Client: The target is a RES family NAD+ phosphorylase from Xanthomonas: MSEFWRISAHKGHDGIGGLYVSGRWHSVGRHIVYSAEHPALALVETMAHLDLSLDDVPTNLMLFKIEIDTSLPTAVPHLPNGWQANQPMTRKIGDSWLKSANEPLLKVPSAILPHTTNIIVNPQHPAILSGGLIEISREPIWIDPRFLR

The starting design is a 67-residue minibinder: SSSEVRDVNVALSALLYLALAKREGLDQVPAYEEMAEVFRRNIRDPEAREILLAVLENLKREAERRQ

This is the structural model for those sequences.
């Protein structure tokens, strides 16, 4: 089991948020969990995904510390140059990976900091449902209003 | 709360300051430099500080290319 980090307003790890919004690696209607190797990276990834305006800032974000069994089968896709700007392609990769259900894990570089790695999890995969992902802790995070003046 | 949460809250606030500065039409490069100094002074975990400073540098370089 290796330590990973997730920031989300959803309090479970069943990936239900993916049913309602798309992301870089999935089309809307998919159960999916995004995680990062460091809490600072989890934050940077979350800010990139939220498409924030100051009017839409979430007030219920949690920082989750999780453990993932990285010995599980892991897909590592080939990514051509320019992939960071090509979300239709990265969504197709993620959707195909979820549809095949072969590997519970997808290992991808961060679009924001390419030397770092994100682990994407299929929460409905049998290996994940049987304990391949466990929550260690959760803590609320918040915005300091002094930066919004 | 934990030192991880403290560092994340500092970073979250700084990234939103950058978004506000962009919306208000402020020069982006000085804003990134200001937040880099905030991170040097206030982010306590050295690995978190390295990650966050690298992200700001990438954002600053992108803003410079658009000038």
């Amino acid at each position: 089991m290796s330590e990973f980090w997730r920031i989300s307003a959803h309090k479970g790890h069943d990936g239900i948020g993916g049913l309602y919004v798309s992301g870089r690696w999935h089309s809307v209607g998919r159960h999916i969990v995004y995680s990062a190797e460091h809490p600072a990276l989890a934050l940077v990834e979350t800010m990139a995904h939220l498409d924030l305006s100051l009017d839409d800032v979430p007030t219920n974000l949690m920082l989750f510390k999780i453990e993932i069994d990285t010995s599980l089968p892991t897909a590592v896709p080939h990514l051509p140059n320019g992939w960071q700007a090509n979300q239709p392609m990265t969504r197709k990769i993620g959707d195909s990976w979820l549809k095949s259900a072969n590997e519970p894990l997808l290992k991808v570089p961060s679009a924001i900091l390419p030397h770092t790695t994100n682990i994407i999890v299929n929460p409905q995969h049998p290996a994940i449902l049987s304990g391949g992902l466990i929550e260690i802790s959760r803590e609320p995070i918040w915005i300091d209003p002094r930066f919004l003046r | 709360s934990s030192s991880e949460v403290r560092d994340v809250n500092v970073a979250l606030s700084a990234l939103l300051y950058l978004a506000l500065a962009k919306r208000e039409g402020l020069d982006q490069v000085p804003a990134y430099e200001e937040m880099a100094e905030v991170f040097r002074r206030n982010i306590r975990d050295p690995e978190a500080r390295e990650i966050l400073l690298a992200v700001l540098e990438n954002l600053k370089r992108e803003a410079e290319r658009r000038q």

How does it sit on the target?

Consultant: The structures, and whether a substitution strengthens, weakens or preserves binding, all come from computation rather than measurement. The binder's first helix lays V5, V8, L12, L15 and L16 along a hydrophobic surface that includes target L43, M47, I141 and I143. Binder N9 and S13 hydrogen bond to the backbone of target W142 and D144. On the third helix, I51 and V55 cover a neighboring patch around target A40, V44 and L113, while D45 in the preceding loop hydrogen bonds to target H38.

Client: Briefly, what does the first round, I51K, do to binding?

Consultant: It is predicted to impair it greatly. Binder I51 nestles against target H38, A40, L41 and L113. Lysine keeps only L113 of these and forms a salt bridge with target E37. The new charge pair apparently cannot repay the lost nonpolar packing, and the starting design stays.

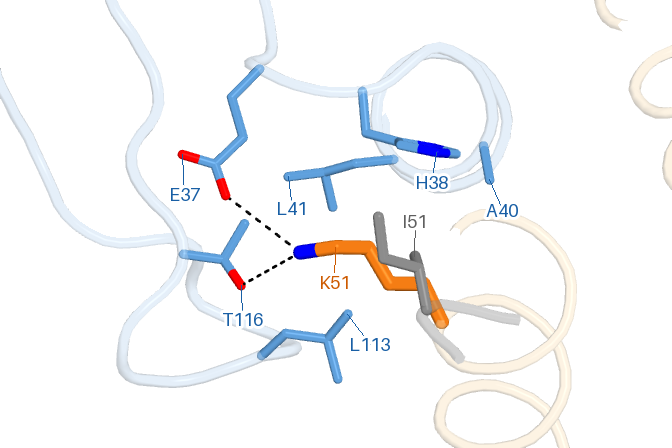
I51K, with the old side chain in gray, the new one in orange, and target residues including E37, H38 and L113 in blue. Each close-up shows one of several predicted models, with close polar atoms joined by dashes; the text goes by what most predictions agree on, which may be fewer bonds.

Client: True or false: V5Y+L12V would outperform the starting design.

Consultant: False, it is expected to bind far worse. Tyrosine trades target I141 for W5, L63 and a hydrogen bond to S137. The shorter valine at binder position 12 gives up target M47, W142 and I143. Thinner central packing is a plausible cause, though neither substitution appears alone.

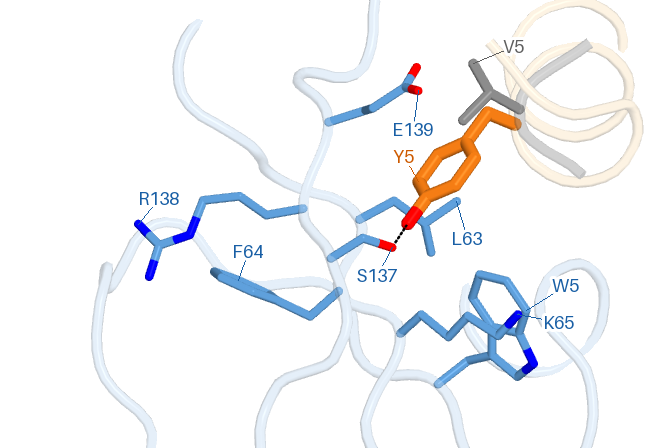
V5Y beside target W5, L63, S137 and E139.

Client: Does L15F gain or lose affinity?

Consultant: It gains predicted affinity. Phenylalanine keeps leucine's contacts with target L43 and M47 and also reaches V44, so the larger ring probably covers this hydrophobic helix more fully. This becomes the best design so far.

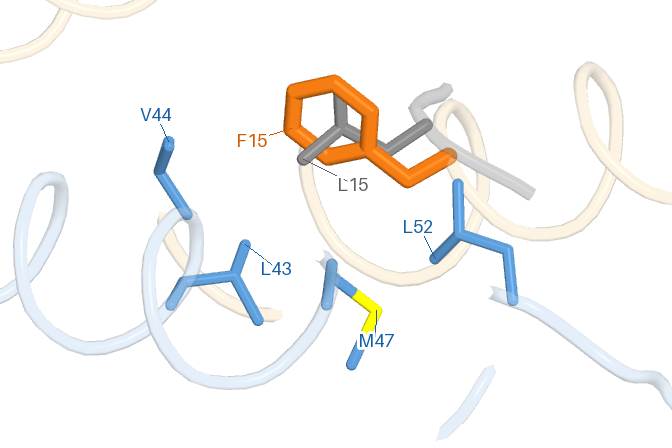
L15F with target L43, V44 and M47.

Client: Predict the consequence of A14V+E47D+I51N+N58F for target engagement.

Consultant: Probably much weaker engagement. No reliable bound arrangement emerges, so the new contacts are unknown. Beforehand, binder E47 and I51 both lean on target H38, while binder A14 and N58 only graze the surface. A polar residue at 51 is a suspect, given I51K, but the blame cannot be assigned.

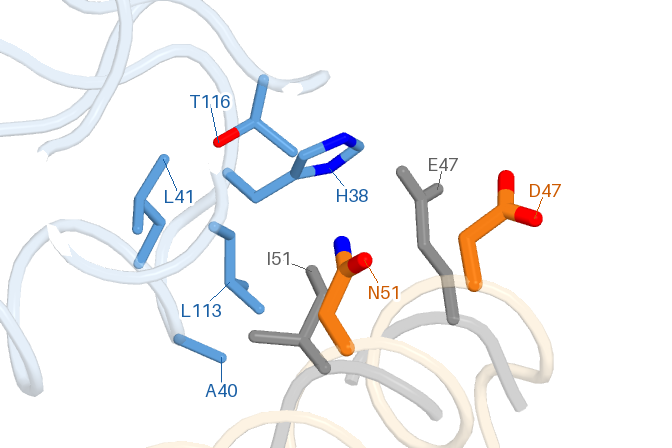
I51N and E47D near target H38, A40 and L41.

Client: In brief, how does S1K+Y17V+E34D+N58Q affect binding?

Consultant: It impairs predicted binding. Binder positions 1 and 58 hardly reach the target before or after, and 34 makes no lasting contact. At 17, tyrosine against target L148 becomes valine against F147, and binder N42 loses its own contact with target F147. These shifts offer no clear explanation.

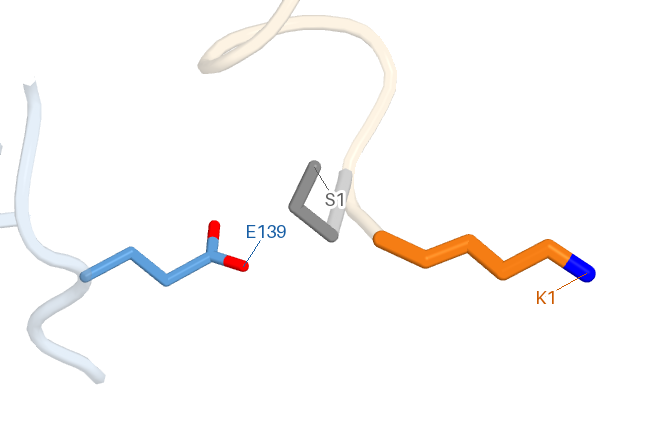
S1K and target E139.

Client: True or false: A48N would beat the best design so far.

Consultant: False, it is predicted to fall far short. Binder A48 just brushes target H38 and A40. Asparagine presses against A40, and the hydrogen bond from binder D45 to target H38 disappears. This suggests a tight spot where a larger, polar side chain disturbs its neighbors.

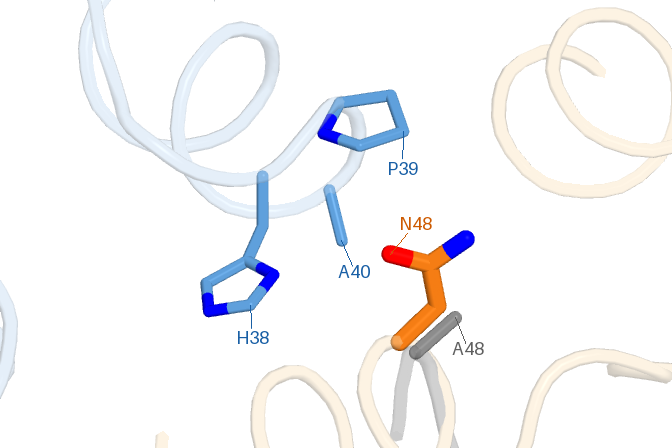
A48N beside target H38, P39 and A40.

Client: Does L12A+E47D gain or lose affinity?

Consultant: It loses predicted affinity. Alanine at binder position 12 retains target L43 and I143 but cannot reach M47, I141 or W142. The shorter aspartate at 47 nearly lets go of target H38. Both substitutions remove packing, so either could contribute.

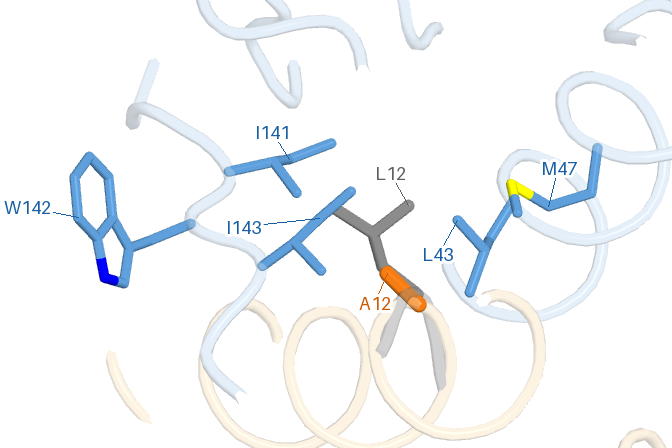
L12A among target L43, M47, I141, W142 and I143.

Client: What would S13E+A14G+F15V+V55K do to target engagement?

Consultant: Probably weaken it greatly. Binder E13 replaces a hydrogen bond to the backbone of target D144 with a negative charge near that acidic residue. Binder V15 loses target L43 and V44, and binder K55 brings a charge to a nonpolar patch while losing target L113. Glycine may also loosen the first helix. Any of these could matter.

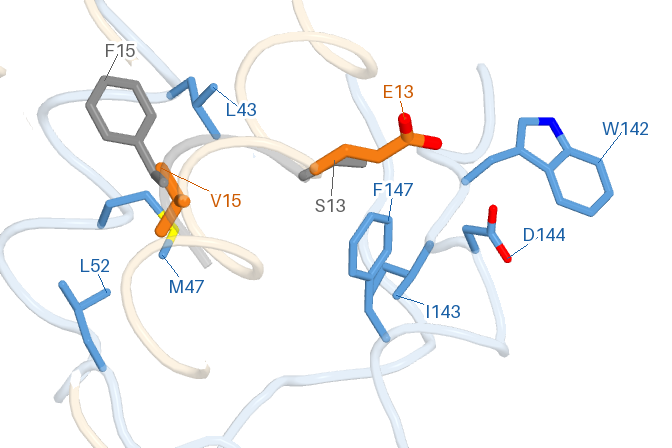
S13E and F15V with target L43, M47, D144 and F147.

Client: Briefly, A14R and binding?

Consultant: No appreciable effect is predicted. Where alanine skims target L148, arginine lies against F147 and hydrogen bonds to the backbone of F147 and R149. Binder F15, however, loses target L43. That loss, or the cost of ordering a flexible side chain, may cancel the gains. L15F remains the only substitution carried forward.

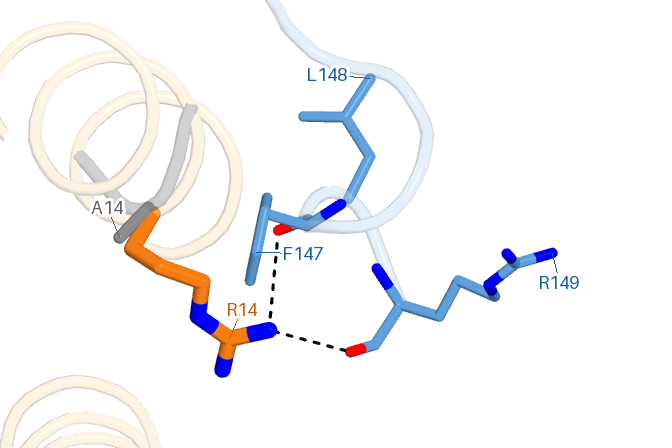
A14R alongside target F147, L148 and R149.

Client: True or false: L12F+S13N would outperform the best design so far.

Consultant: True, it is expected to bind better. Binder F12 keeps target L43, M47, I141 and I143, and exchanges W142 for L61. Binder N13 preserves serine's hydrogen bond to the backbone of target D144, adds one to that of W142, and settles along that loop. The ring plausibly fills the hydrophobic hollow while the amide satisfies exposed backbone, although their shares cannot be separated. Binder F15 loses target V44, so that contact seems dispensable here. Both substitutions are kept.

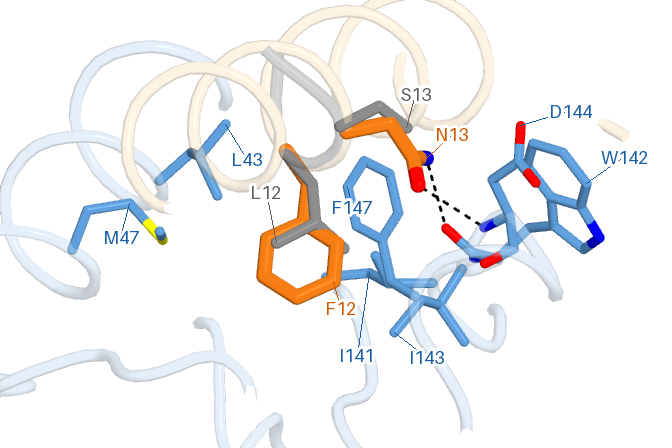
L12F and S13N with target L43, M47, W142, I143 and D144.

Client: Does N9S+A31E+V55Y+N58I gain or lose affinity?

Consultant: It gains affinity in the predictions. Tyrosine at binder position 55 keeps valine's contact with target V44 and reaches A48 and I112 in place of L113. Binder S9 holds the backbone of target W142 as asparagine did, while binder E31 has no stable contact and I58 stays marginal. Tyrosine makes the most visible difference, but this round does not isolate it. The whole set is carried forward.

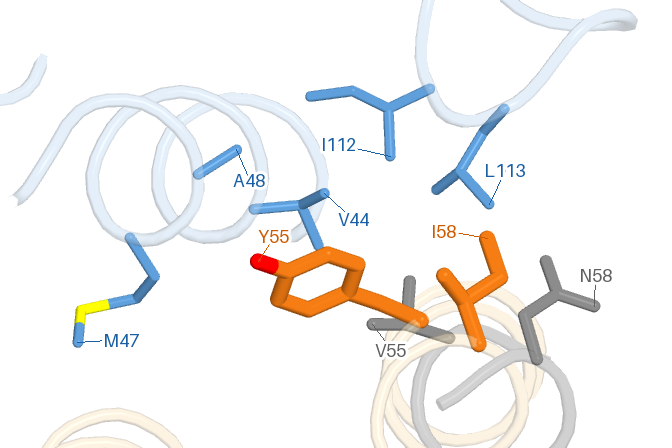
V55Y and N58I near target V44, A48, I112 and L113.

Client: Predict how R6A+F12L+N13S+Y55I changes target engagement.

Consultant: Probably far weaker engagement. Leucine at binder position 12 retains only target L43 and M47, serine at 13 drops the hydrogen bond to target W142, and isoleucine at 55 trades target A48 and I112 for L113. Binder position 6 is peripheral either way. The combined retreat from these surfaces likely explains the drop.

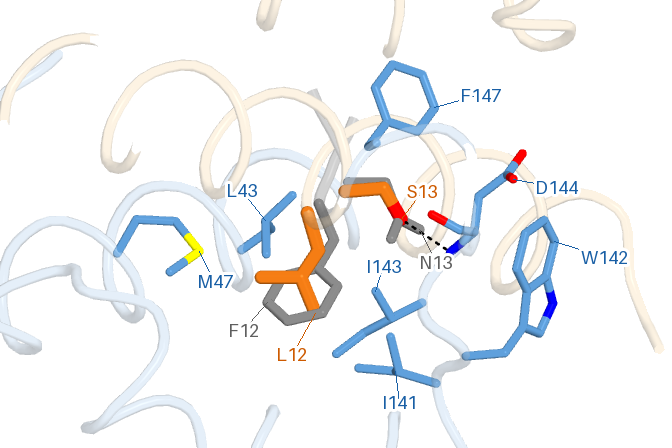
F12L and N13S with target L43, M47, I141, W142 and D144.

Client: In short, what does Y55L alone do to binding?

Consultant: It impairs modelled binding. Leucine touches target V44 but misses A48 and I112, and binder L20 loses target L52. This isolates the value of tyrosine over leucine and suggests that the site rewards reach and a broad ring beyond simple hydrophobicity. Tyrosine stays.

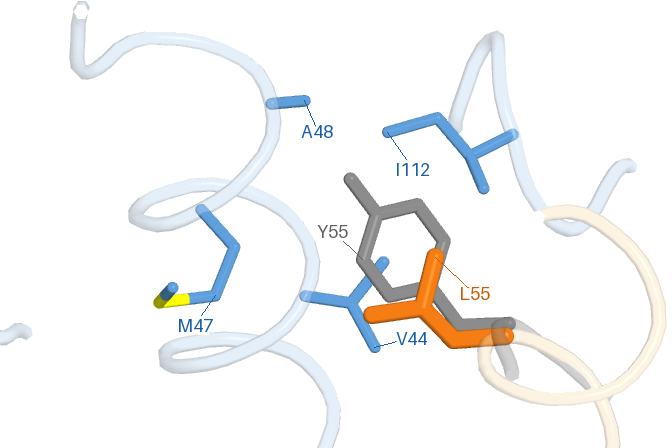
Y55L beside target V44, A48 and I112.

Client: True or false: L16V+R23E+I51M+I58L would outperform the best design so far.

Consultant: False, the two are predicted to roughly tie. Binder V16 keeps target V57 but loses I143 and F147, whereas binder M51 adds target L41 and L113 to H38 and A40. The backbone hydrogen bond from binder position 23 moves from target L52 to L54, and binder position 58 remains at the fringe. Gains and losses may balance, and the set is not adopted.

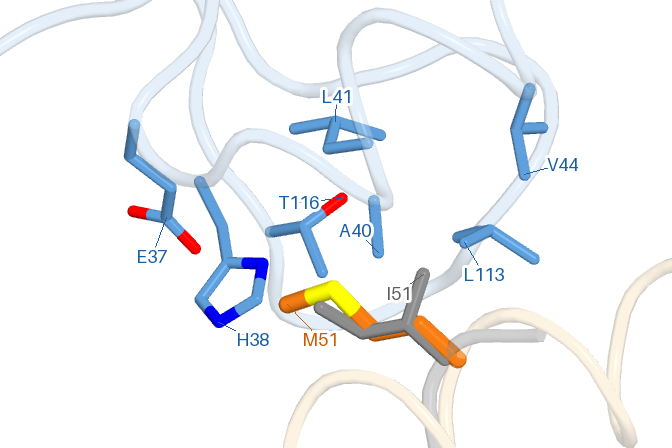
I51M among target H38, A40, L41 and L113.

Client: Would V5I+F12G+F15N+Y55L gain or lose affinity?

Consultant: It loses a great deal of predicted affinity. The variant cannot be placed on the target with confidence, so only the old contacts can be described. It removes the binder rings that cover target L43, V44, M47 and I143, which probably strips out the heart of the interface. The part played by V5I, near target L63 and I141, is unknown.

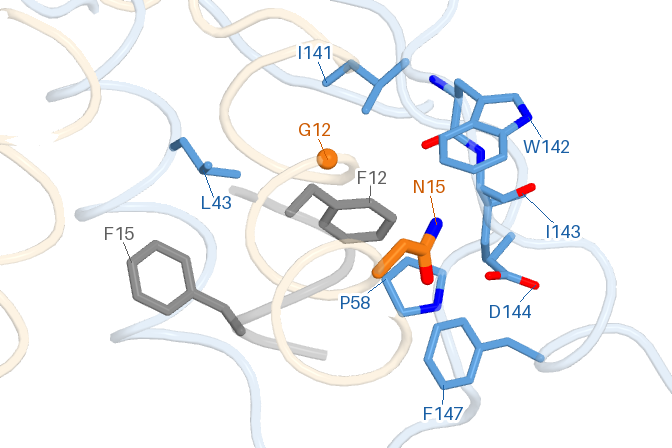
F12G and F15N laid onto the earlier design's pose, with target L43, P58, I141 and I143.

Client: What follows from L20Q for target engagement?

Consultant: Probably no change. Leucine rests on target L52 and F147, whereas glutamine meets target L54. Binder R23 releases target L52, and binder A19 picks it up. This edge of the interface seems able to rearrange at little cost, and leucine is retained.

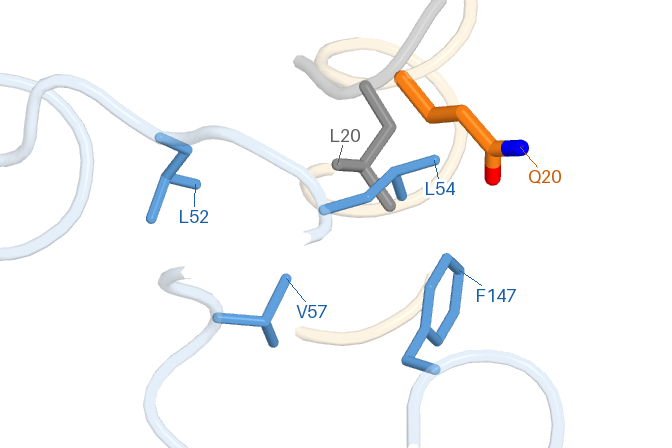
L20Q near target L52, L54, V57 and F147.

Client: Which design comes out best overall?

Consultant: The one carrying N9S+L12F+S13N+L15F+A31E+V55Y+N58I: SSSEVRDVSVAFNAFLYLALAKREGLDQVPEYEEMAEVFRRNIRDPEAREILLAYLEILKREAERRQ

It is predicted to bind far better than the starting design, and its interface is modelled with confidence.

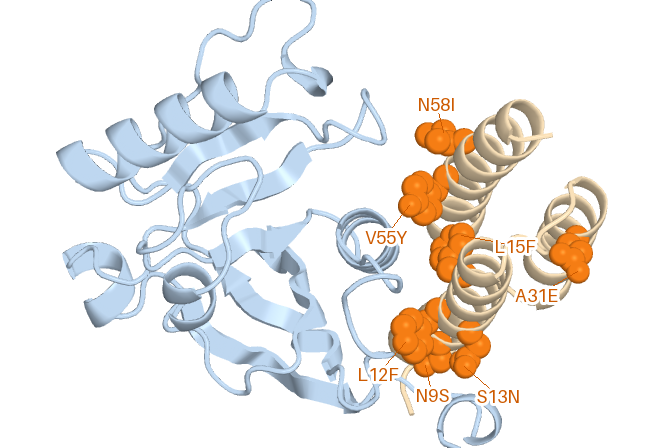
The whole final complex, with the target in pale blue, the binder in pale orange, and side chains that differ from the start as orange spheres.

Client: So what does this target want from a binder?

Consultant: The predictions favor large aromatic side chains over its hydrophobic center. Binder F12 sits among target L43, M47, L61, I141 and I143, binder F15 covers target L43 and M47, and binder Y55 spans target V44, A48 and I112. Beside them, the predictions favor small, neutral hydrogen bonders at binder positions 9 and 13, facing the backbone of target W142 and D144. Near target H38 and A40, they favor alanine at binder position 48 and a nonpolar residue at 51, either isoleucine or possibly methionine.

They argue against lysine at binder position 51, asparagine at 48 and leucine in place of tyrosine at 55. With less certainty, since these come in combinations, they also disfavor small residues at 12 and 15 and an acid at 13. Binder positions 14 and 20 tolerate some change, but new contacts at those edges bring no predicted gain.